Biochemist: The target is the host range and adsorption protein: MDARFFLKEPGEPTEGIDRLMKAHWITNPAFHRYHTYEGWLSTVRELIESNYRAEGFLVGTSGQAFAATIWMPVLDLHYGEVAYPIAHVVDPFWQGNVEVLRSVSKLRRECVYHLGVDRYLDVKHISDREQRQRLRSING

The starting minibinder is: EEDVYELYRRLLSRLPPRKRDRFRGAMQAVFSRLLDSDDGGGLDDEEIERRLRRAMRRNYRRLA

The predicted pose of the binder on its target:
Amino acid sequence: MDARFFLKEPGEPTEGIDRLMKAHWITNPAFHRYHTYEGWLSTVRELIESNYRAEGFLVGTSGQAFAATIWMPVLDLHYGEVAYPIAHVVDPFWQGNVEVLRSVSKLRRECVYHLGVDRYLDVKHISDREQRQRLRSING
Amino acid sequence: EEDVYELYRRLLSRLPPRKRDRFRGAMQAVFSRLLDSDDGGGLDDEEIERRLRRAMRRNYRRLA
């Protein structure tokens, strides 16, 4: 297991996520309701690649990611400048692994810190029609 | 046909609690090997799903 971290400018490509996104697509049929895979993946890449952002990955021996945490700075009317998650994905078969969860949490902290902020929005998909956002701090 | 993750959750729930961690670990190893062997993108979605389903059933039978 190897951790990788990048700061990227708008227009710089994201690499090594295709297999993880395919696994995410296969195991989350809710995406199929509104998208084709090709359209969905294109949207994912556009959202990532069009922004200044921090990218954190856990990669296997093949160099393909099995976890990704990708964050951009946003201005929120209530909270000021915070980090917003473009993607925060762990392969479902790895989600019960404590070392992986700790490593992803550390990468998230690094992303938020290197974006120059100390708070982030924890976004949860509650149902087909609801998302919950909670403000969190990397300092506790 | 049942979704791969729904099958995973269902098989996991049928195992005695003391065997669930072993099933999770086995499936993590299977997926890690699929990631390592799919270098260069040689497997399509249906093949990945078939291999995952077969591995789930095999490991479930071994542990059940």
């Amino acid at each position: 297991m190897d951790a990788r971290f990048f700061l990227k400018e708008p227009g710089e490509p994201t690499e090594g996520i295709d297999r993880l996104m395919k696994a995410h697509w296969i195991t989350n049929p809710a995406f199929h309701r509104y998208h084709t895979y090709e359209g969905w993946l294109s949207t994912v890449r556009e959202l990532i690649e069009s922004n200044y952002r921090a990218e954190g990955f856990l990669v296997g021996t093949s160099g393909q990611a099995f976890a990704a945490t990708i964050w951009m700075p946003v201005l929120d009317l209530h909270y000021g400048e915070v980090a917003y998650p473009i993607a925060h994905v762990v392969d479902p078969f790895w989600q019960g692994n404590v070392e992986v969860l700790r490593s992803v949490s550390k990468l998230r902290r690094e992303c938020v810190y290197h974006l120059g902020v100390d708070r982030y929005l924890d976004v949860k998909h509650i149902s087909d029609r609801e998302q919950r956002q909670r403000l969190r701090s990397i300092n506790g | 046909e049942e979704d791969v993750y729904e099958l995973y959750r269902r098989l996991l729930s049928r195992l005695p609690p003391r065997k669930r961690d072993r099933f999770r670990g086995a499936m993590q190893a299977v997926f890690s090997r699929l990631l390592d062997s799919d270098d260069g993108g040689g497997l399509d979605d249906e093949e990945i799903e078939r291999r995952l389903r077969r591995a789930m059933r095999r490991n479930y039978r071994r542990l059940a």

All structures and outcomes here are predictions, with no binding measurements behind them.

What does D3E/L34M/L52A do to the binder in the first round?

Structural biologist: The modelled interface deteriorates, so the start remains the current lead. The mutations lengthen a loop acid, alter a helix 2 hydrophobe and shrink one in helix 3. Neither design docks convincingly, so contacts cannot explain the difference.

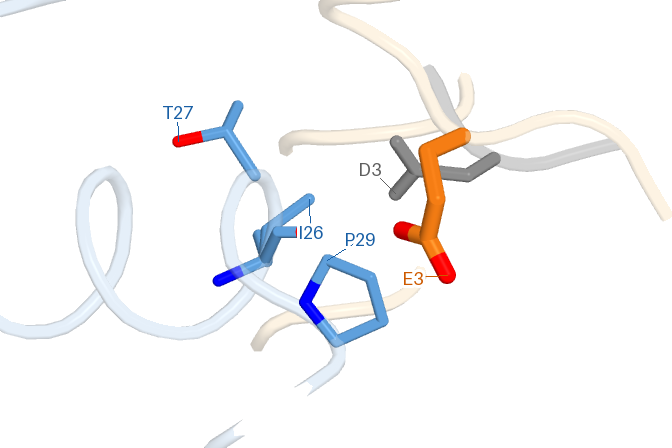
Binder D3E with target I26, T27 and P29; old side chains are gray, new ones orange and target residues blue. Only one of the repeated predictions is pictured each time, with dashes for its possible hydrogen bonds; the description keeps to bonds found in a majority of the models.

Biochemist: And Y8I/S32T/L52M?

Structural biologist: The modelled interface is essentially unchanged, and the start stays. This variant can be placed, with I8 against target P92 and F93, M52 against F93 and T32 grazing R19, but those contacts bring no clear advantage.

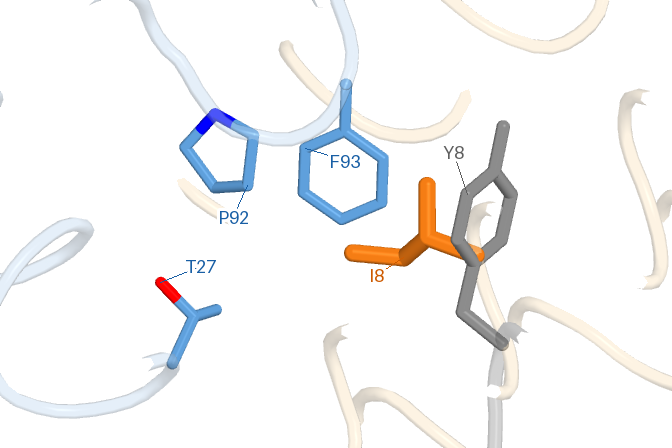
Binder Y8I with target T27, P92 and F93.

Biochemist: What about F31M/S32D/D39E?

Structural biologist: The modelled interface improves greatly, making this the current lead. In helix 2, M31 nestles against target A23, I26 and F93, a hydrophobic patch that may suit flexible methionine better than a rigid ring. D32 brushes target R19 and Q64, while the binder's loop residue E39 makes no lasting contact. No single mutation can take the credit.

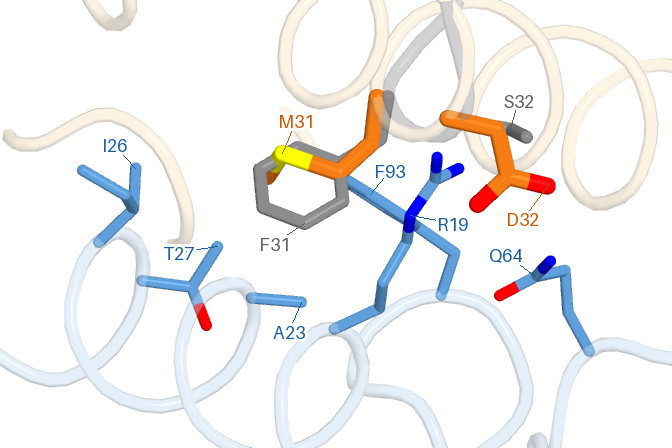
Binder F31M/S32D with target R19, A23, I26 and F93, the old binder overlaid on the new pose.

Biochemist: How does Y5L/D21V/Q28K fare on that background?

Structural biologist: The modelled interface deteriorates sharply, leaving no reliable placement. In the current lead, Y5 in helix 1 hydrogen-bonds to target Q95 and the P92 backbone, D21 to target N97, and Q28 to target D91 and W94. Leucine and valine side chains cannot form such bonds, and lysine can only donate them.

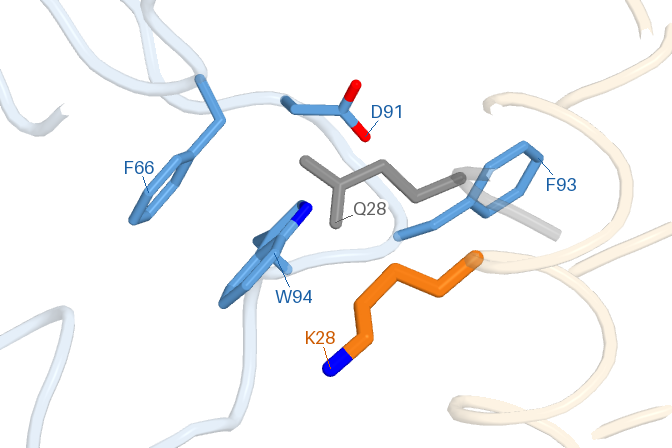
Binder Q28K with target D91, F93 and W94.

Biochemist: What happens with G25L/M31F/L52W?

Structural biologist: It makes the modelled interface deteriorate severely, and docking becomes uncertain. G25 only skimmed target W94, and L52 target I26 and F93. Enlarging both while restoring the ring at binder position 31 may crowd the contact surface.

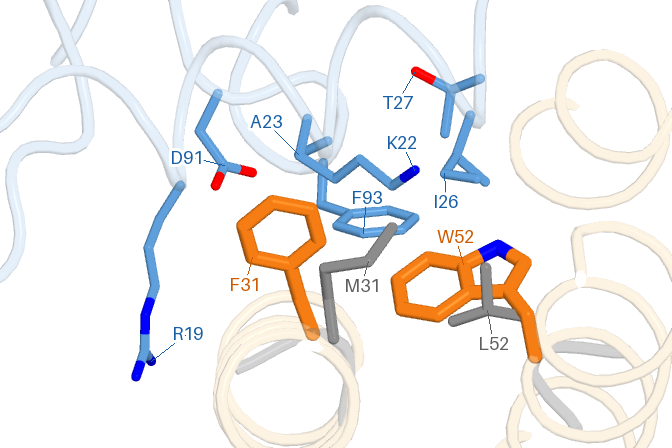
Binder M31F/L52W overlaid on the earlier pose, with target A23, I26 and F93.

Biochemist: And D3R/Y8F/D21S?

Structural biologist: The modelled interface deteriorates badly, with no dependable pose. Y8 lay against target F93 and hydrogen-bonded to its backbone, and phenylalanine lacks that hydroxyl. Serine may fall short of D21's target partners, W94 and N97, while D3R reverses a charge near target P29.

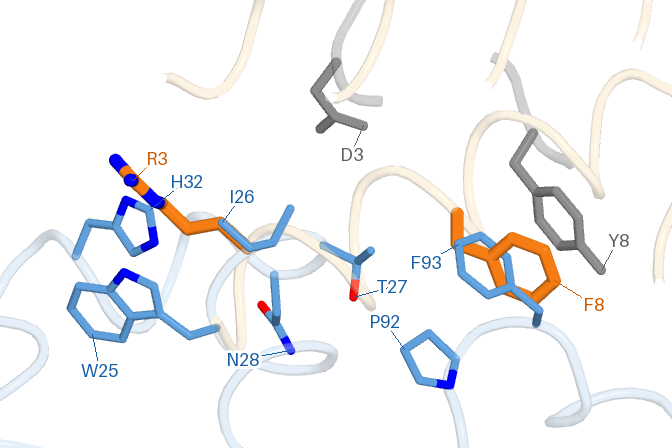
Binder D3R/Y8F overlaid on the earlier pose, with target T27, P92 and F93.

Biochemist: Where does D3T/M27F/E49D take us?

Structural biologist: To a large deterioration of the modelled interface, without a trustworthy pose. D3 and E49 only grazed target P29 and I26, respectively. M27 rested on target F93, where a ring might fit poorly, though this round cannot isolate that.

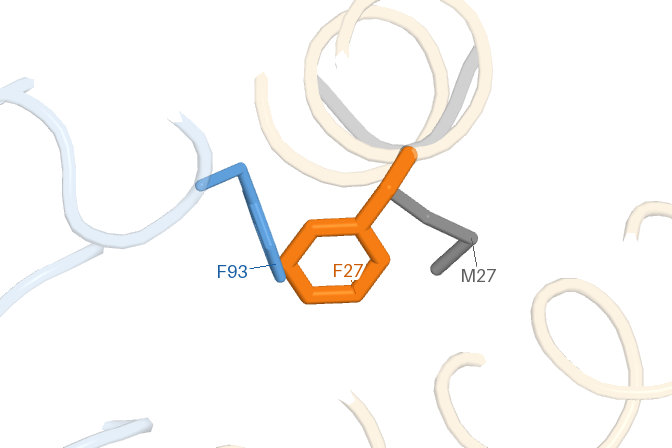
Binder M27F overlaid on the earlier pose, with target F93.

Biochemist: What of D3Y/M31Y/D36Y?

Structural biologist: The modelled interface deteriorates steeply, and placement becomes unreliable. D3 was peripheral, but D36 formed a salt bridge with target R19 that neutral tyrosine cannot replace. Y31 may also be too bulky and polar for the target's A23, I26 and F93 patch.

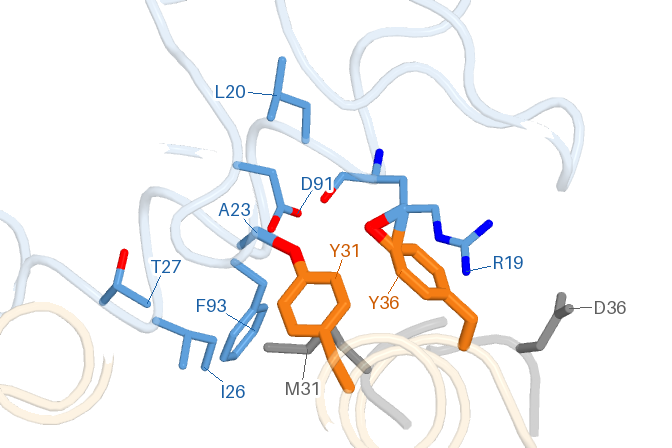
Binder M31Y/D36Y with target R19, A23, I26 and F93.

Biochemist: How about D21E/M27K/L52I?

Structural biologist: Here the modelled interface deteriorates greatly, with no clear docking. Lysine brings charge where M27 met target F93, and glutamate may overreach D21's hydrogen bond to target N97. Binder L52 had little contact to lose.

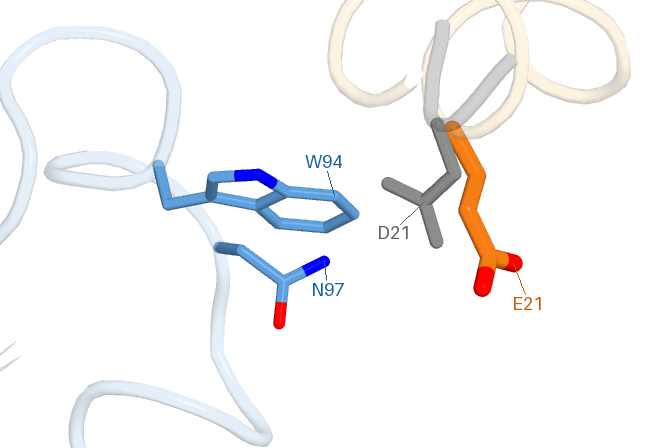
Binder D21E overlaid on the earlier pose, with target W94 and N97.

Biochemist: And Q28M/L35N/D45P?

Structural biologist: The modelled interface deteriorates drastically, and no credible pose emerges. Methionine cannot reproduce Q28's hydrogen bonds, and asparagine is more polar than L35, which leaned on target R19 and K22. Proline removes the helix 3 acid that paired with target K22 and hydrogen-bonded to W25.

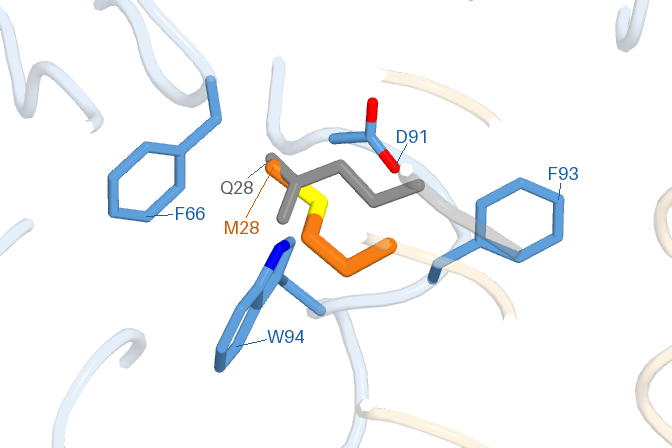
Binder Q28M with target D91, F93 and W94.

Biochemist: What does Y8L/R24F/D36N give?

Structural biologist: A severe deterioration of the modelled interface, with uncertain placement. The binder loses Y8's hydroxyl and the D36 charge facing target R19. R24 stretched along target F93, W94 and N97, a path phenylalanine probably cannot follow.

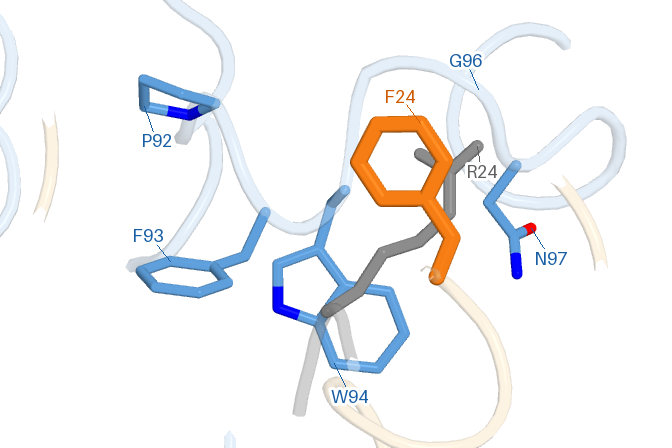
Binder R24F with target F93, W94 and N97.

Biochemist: And D3N/E49G/M56I?

Structural biologist: The modelled interface improves, and this becomes the current lead. N3 grazes target P29 as D3 did, while G49 and I56 give up contacts with target I26 and F93, respectively. Elsewhere, R24 gains hydrogen bonds to the target backbone at F93 and Q95. However, Y5 loses its bond to target P92, Q28 its bond to target D91, and D45 its packing against target I26. The benefit may be indirect; the contacts don't settle it.

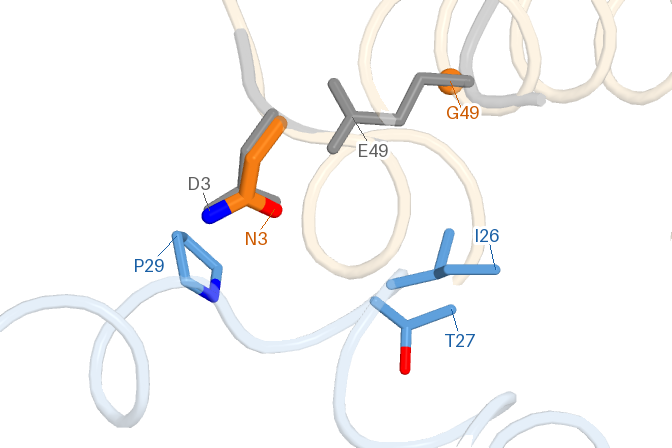
Binder D3N/E49G with target I26, T27 and P29.

Biochemist: From there, what does Y5D/D32I/L35W do?

Structural biologist: The modelled interface deteriorates sharply, although the binder still docks. D5 only skims target T27 and P92, without Y5's bond to Q95. I32 meets target W94 but forfeits the salt bridge that D32 makes with target R19 in the current lead. W35 keeps target R19, trading K22 for A23 and Q64. Binder Y8 and D21 also lose their hydrogen bonds, and new contacts elsewhere apparently cannot compensate.

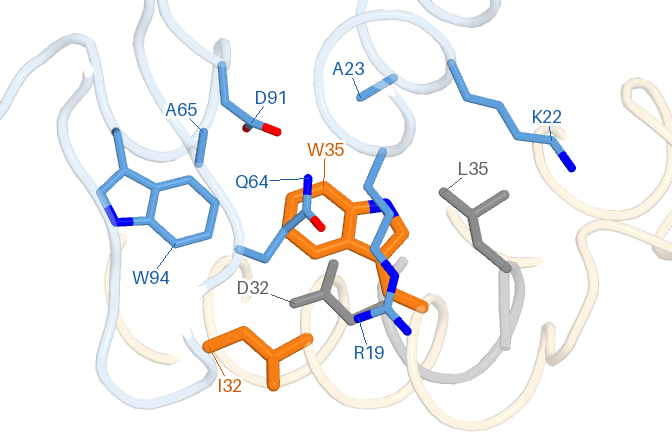
Binder D32I/L35W with target R19, A23, Q64 and W94.

Biochemist: What about R24M/M27R/D45M?

Structural biologist: With those, the modelled interface deteriorates heavily and the pose is unresolved. Methionines cannot supply R24's backbone hydrogen bonds or D45's links to target K22 and W25, and R27 puts charge where the binder met target F93.

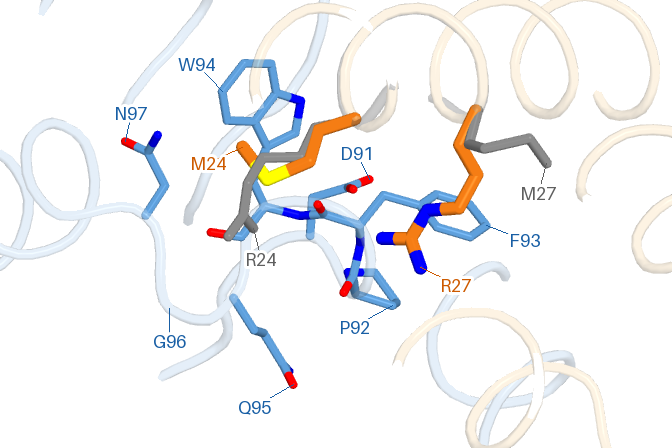
Binder R24M/M27R overlaid on the earlier pose, with target F93, W94 and Q95.

Biochemist: And Y5P/D21I/L35I?

Structural biologist: The modelled interface deteriorates greatly, leaving no convincing pose. Proline removes Y5's ring and may distort helix 1, while I21 cannot keep the bond to target N97. I35 stays hydrophobic, so its own effect is unclear.

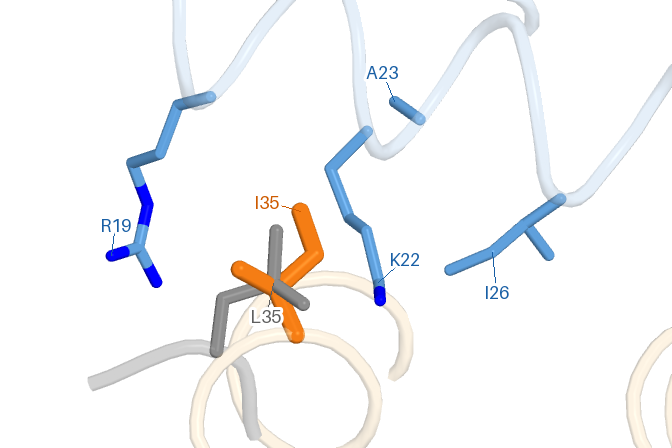
Binder L35I with target R19 and K22.

Biochemist: How does Y5N/R9D/Q28V turn out?

Structural biologist: It brings a major deterioration of the modelled interface and doubtful docking. R9 only brushed target Q95, but Y5 covered target T27 and P92, and Q28 hydrogen-bonded to target W94 and the A65 backbone. The smaller replacements probably fill neither role.

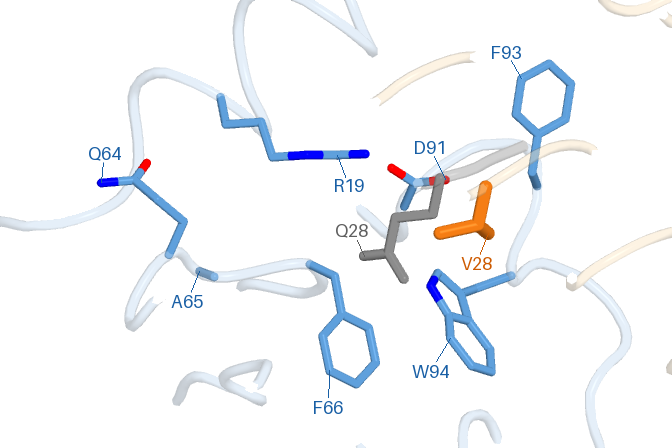
Binder Q28V with target Q64, A65, D91 and W94.

Biochemist: And Y5F/Y8D/R24A?

Structural biologist: The modelled interface deteriorates severely, with no secure placement. F5 lacks the hydroxyl for bonding to target Q95, while D8 and A24 replace side chains that both lay against target F93 and bonded to its backbone.

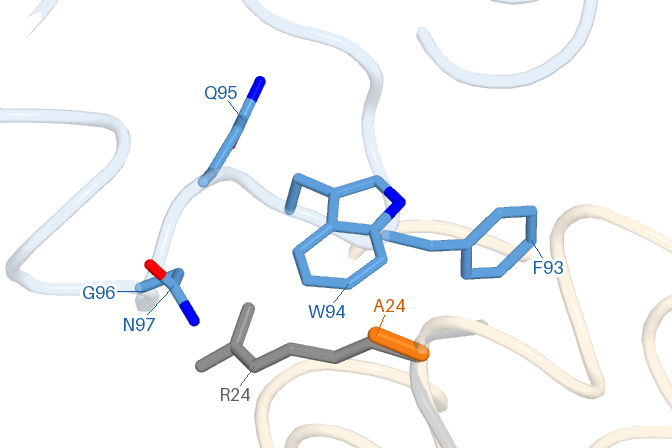
Binder R24A with target F93, W94, Q95 and N97.

Biochemist: Which design comes out best?

Structural biologist: The one carrying D3N/F31M/S32D/D39E/E49G/M56I, whose modelled interface is confidently placed and greatly improved over the start: EENVYELYRRLLSRLPPRKRDRFRGAMQAVMDRLLDSDEGGGLDDEEIGRRLRRAIRRNYRRLA

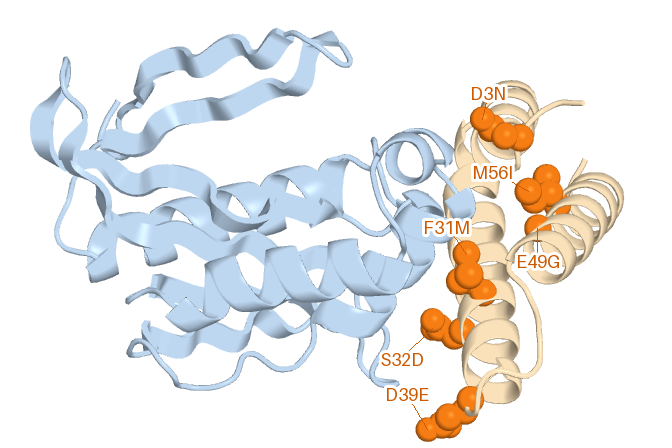
The final complex, with the target pale blue, the binder pale orange and side chains differing from the start as orange spheres.

Biochemist: So what does this target want from a binder?

Structural biologist: The predictions favor surrounding target P92 through N97 with side chains that combine packing and hydrogen bonding: binder tyrosines at 5 and 8, aspartate at 21, arginine at 24 and glutamine at 28. Flexible binder M27 and M31, with I48, cover the hydrophobic patch of target A23, I26 and F93. Binder acids at 32, 36 and 45 pair with target R19 and K22, with binder L35 packed alongside.

They disfavor variants with rings at binder position 31, rings or positive charge at 27, or missing hydrogen-bonding groups and salt bridges. Because the mutations come in groups, each single-position preference remains an inference.